# Mutating a helical minibinder against a MarR-type protein

The target was an HTH marR-type domain-containing protein from Holophagaceae, possibly a single domain of it, and the binder was a 70-residue minibinder.

Target sequence: MLTVVRSRLRQVSWRLLAPYGVTPQQYQVLRVLSDAPGLCHSDLAGALGLDKPTATRILQNLRRKGWVEARACPGHGRRLHLELTEAGLALVGRLDAFRKTVREGLEADMSPAERQAVRDLLFKLKLNLDRLDEVPVIERP

Starting binder: MTPEQRRRIRRRLDRLDDAMDDLFHELFRAVAAAGLSGERERAIEDRLVRAYDALSRILTALKEFVRRSS

A model of the two together, with the target as the first chain:
Amino acid sequence: MLTVVRSRLRQVSWRLLAPYGVTPQQYQVLRVLSDAPGLCHSDLAGALGLDKPTATRILQNLRRKGWVEARACPGHGRRLHLELTEAGLALVGRLDAFRKTVREGLEADMSPAERQAVRDLLFKLKLNLDRLDEVPVIERP
Amino acid sequence: MTPEQRRRIRRRLDRLDDAMDDLFHELFRAVAAAGLSGERERAIEDRLVRAYDALSRILTALKEFVRRSS
Repeated sequence: MLTVVRSRLRQVSWRLLAPYGVTPQQYQVLRVLSDAPGLCHSDLAGALGLDKPTATRILQNLRRKGWVEARACPGHGRRLHLELTEAGLALVGRLDAFRKTVREGLEADMSPAERQAVRDLLFKLKLNLDRLDEVPVIERP
Repeated sequence: MTPEQRRRIRRRLDRLDDAMDDLFHELFRAVAAAGLSGERERAIEDRLVRAYDALSRILTALKEFVRRSS
């Protein structure tokens, strides 16, 4: 069921994002940076479950479009933090209609308690998956 | 690879990246406008998503190769 829901969400997102000229992965990056400005590259990749090269490609694309910028973080070394540009912030504002449409569609016919329960259960599933990283890999050479 | 050659190849890959996104937006718009049954529309959209993901992985790998070749 989770695989089917994820696949359907991507299909719906491509369709609904087309008027904005934004791919579903670009939208996810823009959303995360809107909610948490100043993330570094690795934190952003981790937040989205993306490998580092994929996150790099998406960020370079968004920077070429003028929606994201990188700024040096004073203090600990040469880390760059990521922020939306003024144009990127305006784009996220326009994308609010997409976000509301998808949220309302996903939560249709759900009580407030059901909405909260889905969020809580998805968070628990994520935590349990993180704990599986501690399970040893059993290999036969 | 010379630094000049690497820059030229990178620009071509960036253009390909942008063109791929534009193409897939056009493809999704065309499928949406085709008046298909919901089942057929979903099947075609699934194929488009899978194709995009495969092309994205290839493009990511090529860009990494070029980056590391210096």

All structures and binding effects described here came from computational prediction, not measurement.

## The site

The binder laid two helices across the target. At one end, its Phe24, His25, Phe28 and Tyr52 gathered around target Trp14, while its Glu45 and Asp53 formed salt bridges with target Arg15 and Arg10. At the other, binder Asp14, Asp17 and Asp18 faced a basic stretch containing target Arg57 and Arg64.

Each step mutated the reference, meaning the best binder so far.

## Step 1: Asp14 to Tyr, Phe24 to Leu

Changing Asp14 to Tyr and Phe24 to Leu seemed to diminish predicted affinity sharply. On the first helix, Tyr14 still lay against target Arg64 but could not keep the salt bridge, and Leu24 met target Trp14 without an aromatic ring. Either loss could have been responsible, and the starting design remained the reference.

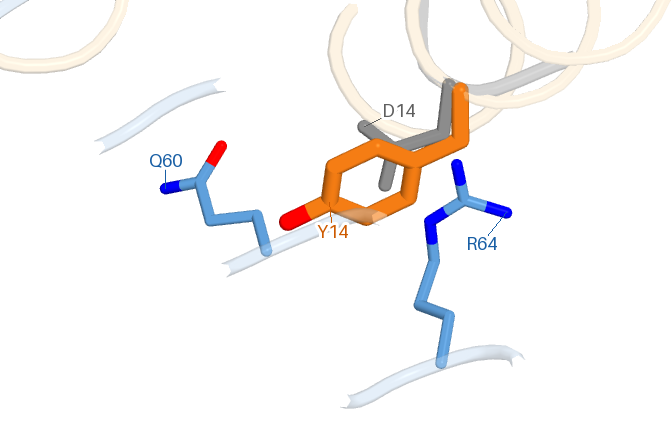
Asp14 to Tyr beside target Gln60 and Arg64, with the old side chain gray, the new one orange and target residues blue. In every panel, a dashed line is a polar contact in that particular model; the text follows the consensus of the predictions, so the two can differ.

## Step 2: Arg29 to Pro, Ala32 to Met

With Arg29 to Pro and Ala32 to Met in place, modelled binding was weaker than for the reference. Both positions kept their partners, target Ala18 and Arg15, but binder Asp21 lost touch with target Thr23, and binder His25 with target Ala18. Proline cannot donate a backbone hydrogen bond, so it may have disturbed the first helix.

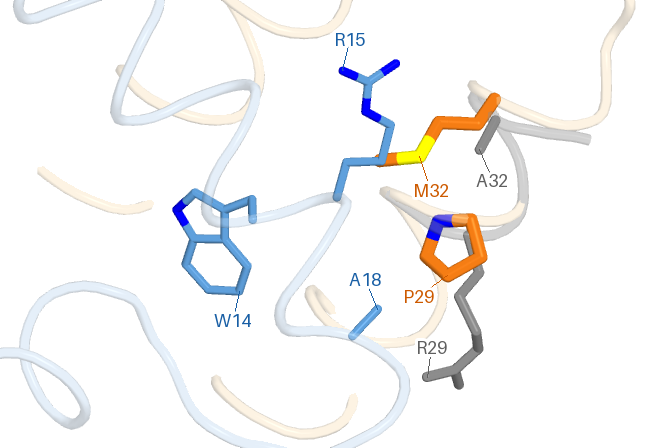
Arg29 to Pro and Ala32 to Met, with target Trp14, Arg15 and Ala18.

## Step 3: Phe28 to Lys, Tyr52 to Ile

Given Phe28 to Lys and Tyr52 to Ile, predicted binding dropped steeply. The original rings, one from each helix, had both rested on target Trp14. The variant could not be placed reliably, so its contacts are unknown, but losing aromatic cover for that tryptophan was a plausible cause.

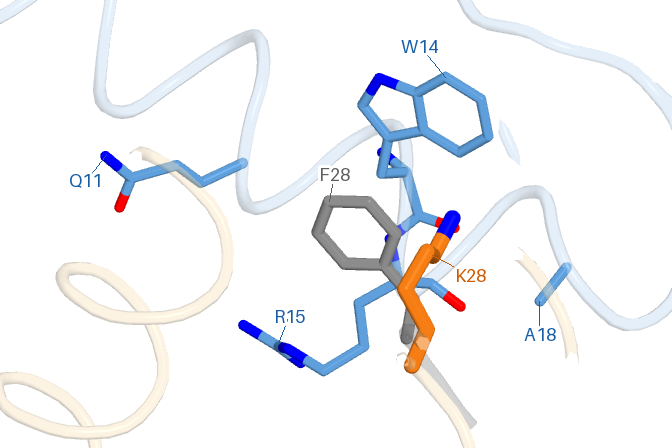
Phe28 to Lys, overlaid on the reference pose near target Gln11, Trp14, Arg15 and Ala18.

## Step 4: Ala51 to Thr

Ala51 to Thr seemed to leave computed affinity intact. Neither side chain made a lasting target contact from this spot on the second helix, which probably explains the indifference. The mutation was not kept.

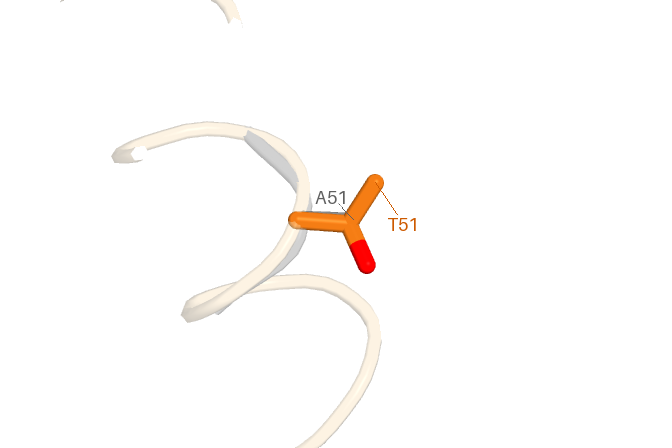
Ala51 to Thr, with no target residue near enough to draw.

## Step 5: Phe28 to Arg

With Phe28 changed to Arg, predicted binding was far weaker. The arginine touched target Trp14 and Ala18 and hydrogen-bonded to the target backbone at Trp14 and Val22. However, binder Phe24 and His25 both came away from Trp14. A charged group apparently disrupted the aromatic cluster, costing more than its hydrogen bonds returned.

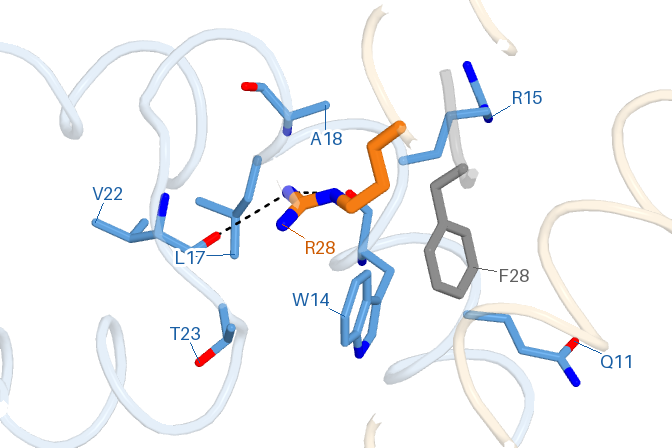
Phe28 to Arg among target residues including Trp14, Ala18 and Val22.

## Step 6: Asp14 to Tyr, Met20 to Phe

Modelled binding fell heavily when Asp14 to Tyr was paired with Met20 to Phe. Binder Asp14 had bridged to target Arg64, whereas Met20 had only grazed target Arg57. No trustworthy pose emerged. Both variants carrying Tyr14 had now fared badly, which cast suspicion on the missing salt bridge without isolating it.

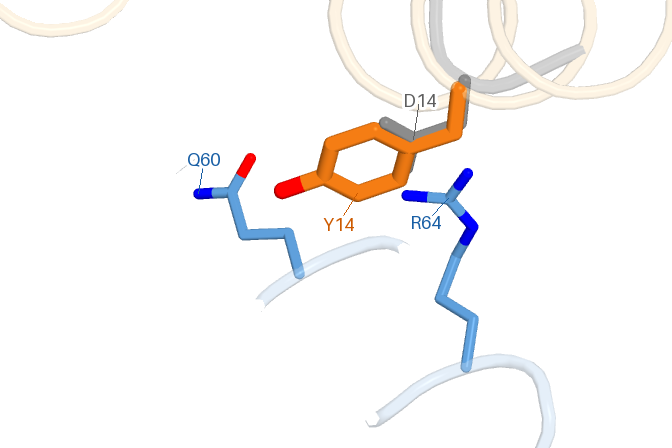
Asp14 to Tyr, with target Gln60 and Arg64.

## Step 7: Asp17 to Tyr

Asp17 to Tyr appeared to reduce predicted affinity. This first-helix aspartate had formed salt bridges with both target Arg57 and Arg64. Tyrosine leaned on Arg57 and hydrogen-bonded to it, while binder Asp21 lost its hydrogen bond to target Gln26. A neutral ring seemed a poor substitute for a negative charge between two arginines.

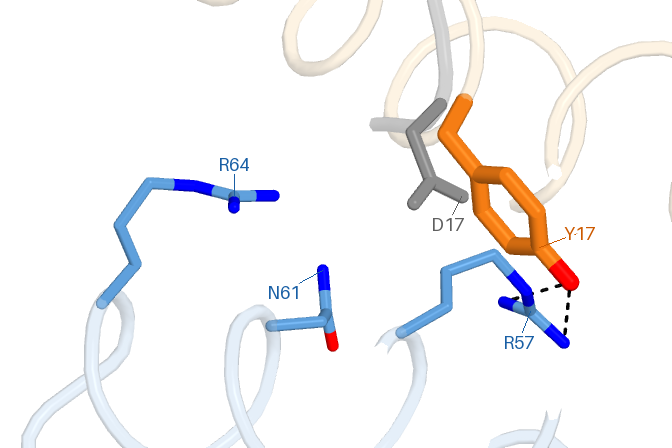
Asp17 to Tyr facing target Arg57, Asn61 and Arg64.

## Step 8: Arg29 to Lys, Tyr52 to Trp

With Arg29 to Lys and Tyr52 to Trp in place, computed binding was about the same as for the reference. Lys29 still touched target Ala18, and Trp52 stayed on target Trp14 while also reaching target Thr23. Each swap preserved the side chain's character, basic or aromatic, which may be why the pair was tolerated. Neither was carried forward.

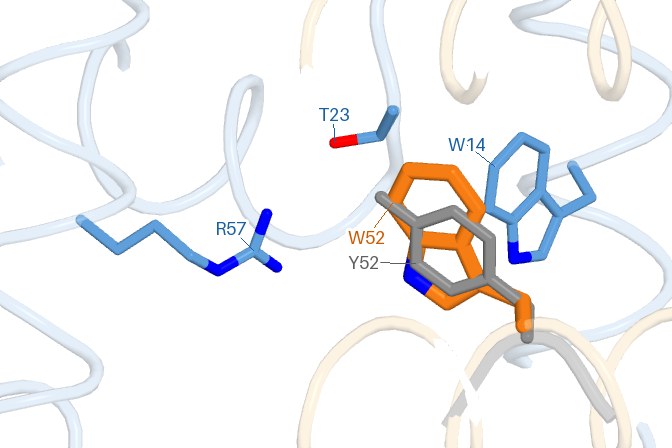
Tyr52 to Trp, with target Trp14, Thr23 and Arg57.

## Step 9: Ser56 to Tyr

Given Ser56 to Tyr, predicted binding dropped. The serine, on the second helix, had scarcely reached target Arg57. Tyrosine lay against target Gln25, Thr54 and Arg57, with a backbone hydrogen bond to the last, and binder Leu59 and Thr60 also engaged that arginine. These added contacts did not explain the decline.

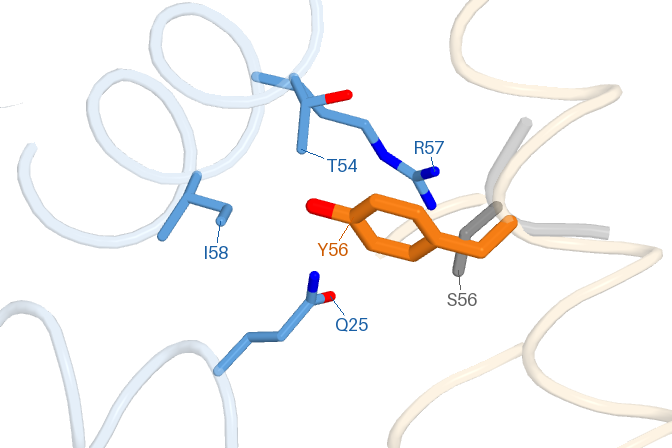
Ser56 to Tyr near target Gln25, Thr54, Arg57 and Ile58.

## Step 10: Met20 to Gln, Arg42 to Gln

Met20 to Gln with Arg42 to Gln seemed to leave modelled affinity unchanged. Gln20 had no steady partner. Gln42 stayed against target Arg8 and removed a close pairing of positive charges. That relief brought no net benefit in this combination, and the reference stood.

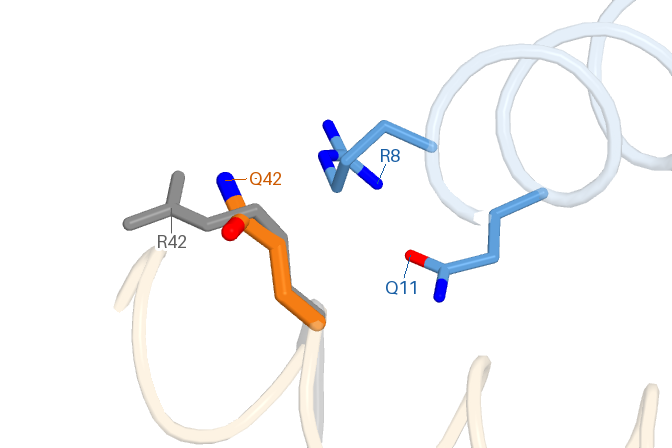
Arg42 to Gln beside target Arg8 and Gln11.

## Step 11: Glu45 to Lys, Asp53 to Thr

With Glu45 to Lys and Asp53 to Thr, binding was predicted to be much weaker. These second-helix acids had paired with target Arg15 and Arg10, respectively. The variant had no dependable pose, but removing both acids and adding a positive charge probably suited this arginine-rich surface poorly.

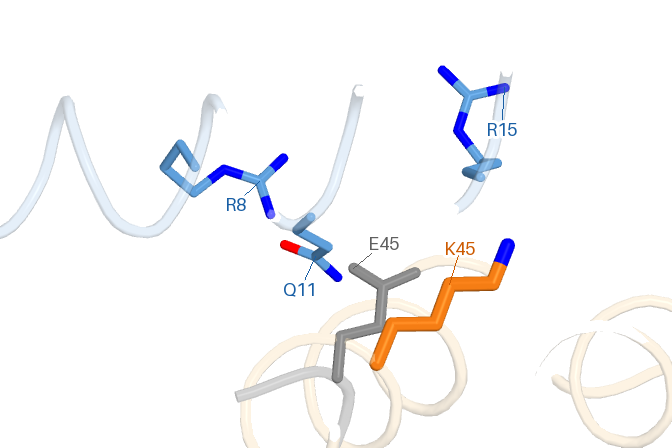
Glu45 to Lys, with target Arg8, Gln11 and Arg15.

## Step 12: Phe28 to Leu, Asp53 to Asn

Computed binding plunged after Phe28 to Leu and Asp53 to Asn. Although both swaps look mild, one removed a ring from beside target Trp14 and the other neutralized the partner of target Arg10. The binder's placement became uncertain, and the blame could not be divided.

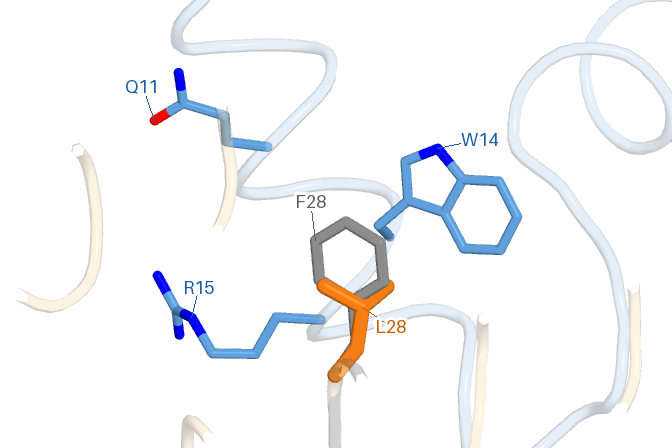
Phe28 to Leu, overlaid on the reference pose near target Gln11, Trp14 and Arg15.

## Step 13: Asp53 to Glu

Asp53 to Glu appeared to preserve predicted affinity. The longer acid kept the salt bridge to target Arg10, suggesting some freedom in how the charge was delivered to that flexible partner. With nothing gained, Asp53 stayed.

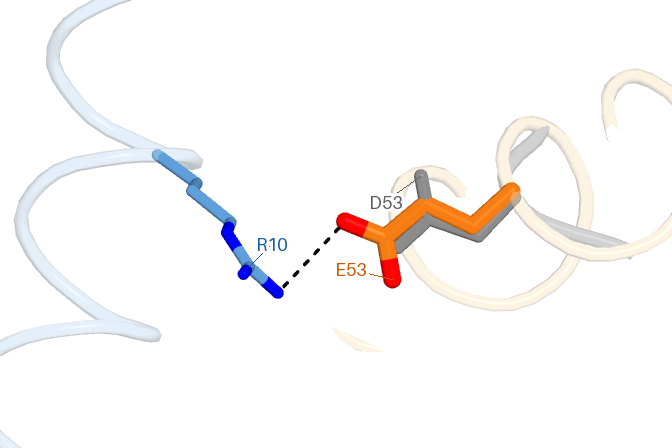
Asp53 to Glu opposite target Arg10.

## Step 14: Val49 to Asp, Thr60 to Glu

With Val49 to Asp and Thr60 to Glu in place, modelled binding was far weaker than for the reference. Val49 had rested on target Gln11, whereas Asp49 formed a salt bridge with target Arg10 and a hydrogen bond with target Trp14. Glu60 kept the threonine's contact with target Pro53 and added target Thr56 and Arg57.

Meanwhile, binder His25 slipped off target Gly21 and Val22. Burying a charge near the aromatic cluster may have been costly, as may lengthening residue 60.

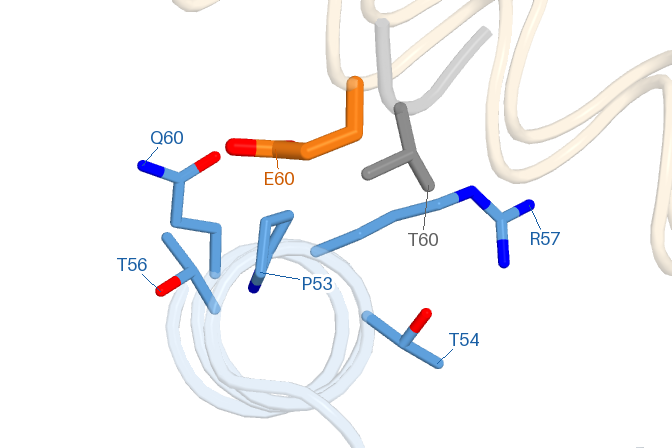
Thr60 to Glu among target residues including Pro53, Thr56 and Arg57.

## Step 15: Asp53 to Glu, Thr60 to Met

Given Asp53 to Glu and Thr60 to Met, predicted binding dropped sharply. Glu53 again paired with target Arg10, and Met60 touched target Arg57 as well as Pro53. Because Glu53 alone had been harmless, methionine was the likely culprit. The contacts showed no clear reason, though both longer replacements for Thr60 had now appeared in poor variants.

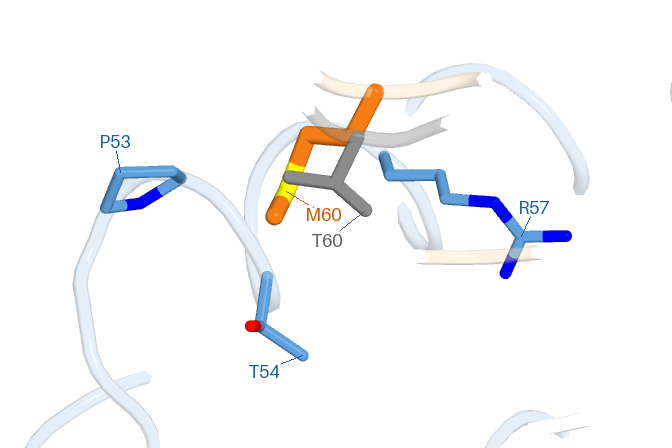
Thr60 to Met beside target Pro53, Thr54 and Arg57.

## Step 16: His25 to Trp, Ser56 to Gln

His25 to Trp with Ser56 to Gln seemed to diminish computed affinity. Trp25 covered the histidine's patch of target Trp14, Ala18, Gly21 and Val22 and reached Thr23, but lost the hydrogen bond to the Val22 backbone. Gln56 hydrogen-bonded to target Gln25 and touched target Arg57. Extra bulk at either position might have been unwelcome.

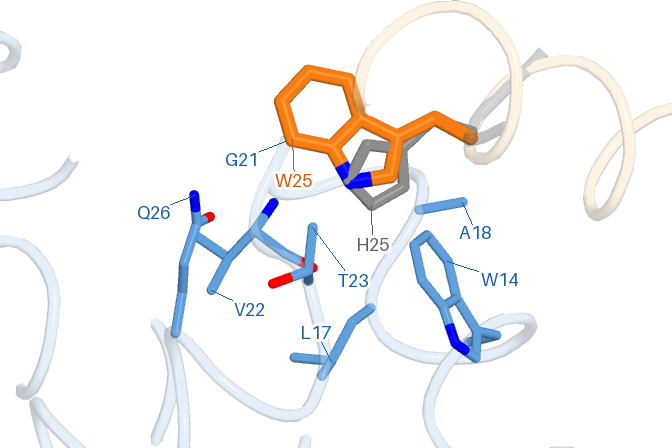
His25 to Trp against target residues including Trp14, Ala18, Gly21, Val22 and Thr23.

## Step 17: Lys63 to Tyr

With Lys63 changed to Tyr, predicted binding was stronger than for the reference. The lysine, late in the second helix, had held a positive charge near target Arg64. Tyrosine removed that charge and settled against target Arg57, plausibly exchanging repulsion for favorable packing between a ring and an arginine.

Binder Asp21 gained a hydrogen bond to target Asn61. Binder Leu59 and Thr60 also engaged Arg57, although they had done so in step 9 without a net gain. This variant became the reference.

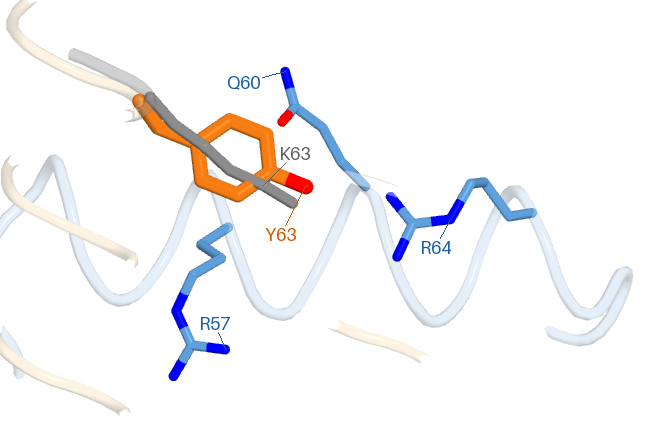
Lys63 to Tyr, with target Arg57, Gln60 and Arg64.

## Step 18: Tyr52 to Arg

Modelled binding of the new reference fell steeply with Tyr52 to Arg. The tyrosine had lain against target Trp14, and the variant found no reliable pose. As at position 28, a positive side chain seemed unable to stand in for a ring. Tyr52 was retained.

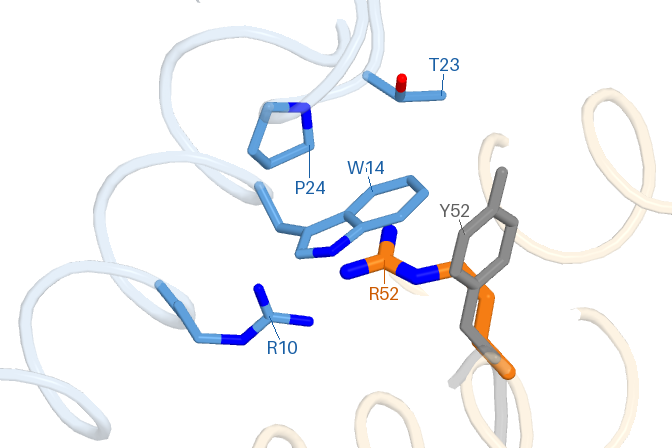
Tyr52 to Arg, overlaid on the reference pose near target Arg10, Trp14, Thr23 and Pro24.

## Step 19: His25 to Phe, Arg29 to Leu

His25 to Phe with Arg29 to Leu seemed to enhance predicted affinity. Phe25 covered target Trp14, Ala18 and the Gly21 to Thr23 loop, as histidine had in this reference, but without the hydrogen bond to the Val22 backbone. Where Arg29 had only brushed target Ala18, leucine sat against both Ala18 and Pro19. The hydrogen bond to target Asn61 passed from binder Asp21 to Asp18.

Nonpolar side chains probably matched this largely nonpolar patch better, though neither mutation was tested alone. The result also suggested that the lost backbone bond was not enough to explain step 16. Both mutations were kept.

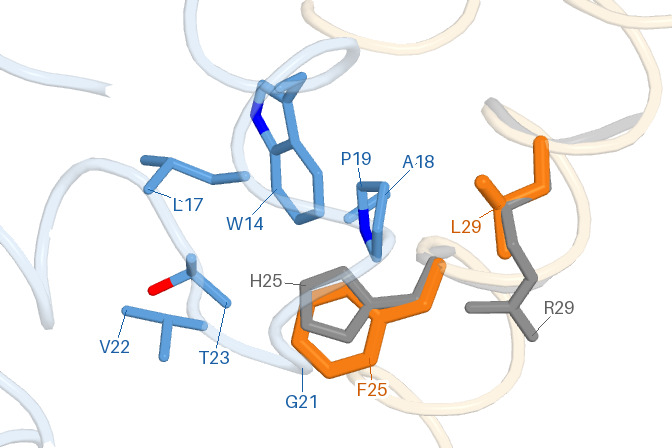
His25 to Phe and Arg29 to Leu, with target residues including Trp14, Ala18, Pro19 and Val22.

## The final design

The best design combined His25 to Phe, Arg29 to Leu and Lys63 to Tyr. Its predicted binding was far better than that of the starting design, and its interface was modelled with confidence.

Final binder: MTPEQRRRIRRRLDRLDDAMDDLFFELFLAVAAAGLSGERERAIEDRLVRAYDALSRILTALYEFVRRSS

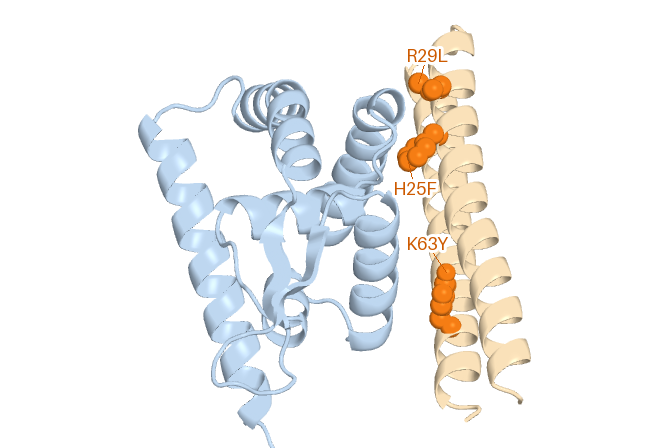
The whole final complex, with the target pale blue, the binder pale orange and the side chains that differ from the start as orange spheres.

## What this target wants

The predictions favored aromatic rings around target Trp14, supplied by binder Phe24, Phe25, Phe28 and Tyr52, with Leu29 extending the nonpolar surface over target Ala18 and Pro19. Tryptophan was tolerated at 52, whereas arginine at either 28 or 52 was very damaging on its own.

They also favored acids facing the target's arginines: binder positions 14, 17 and 18 toward Arg57 and Arg64, 45 toward Arg15, and either Asp or Glu at 53 toward Arg10. The evidence was cleanest for Asp17, and Asp18 was never varied. At binder position 63, a tyrosine against target Arg57 beat a lysine near target Arg64.

The computed results argued against proline at binder position 29, charge at 49 and larger side chains at 56 or 60, although most of those warnings came from paired mutations. Added contacts alone were a poor guide, since several variants gained them while their predicted binding fell.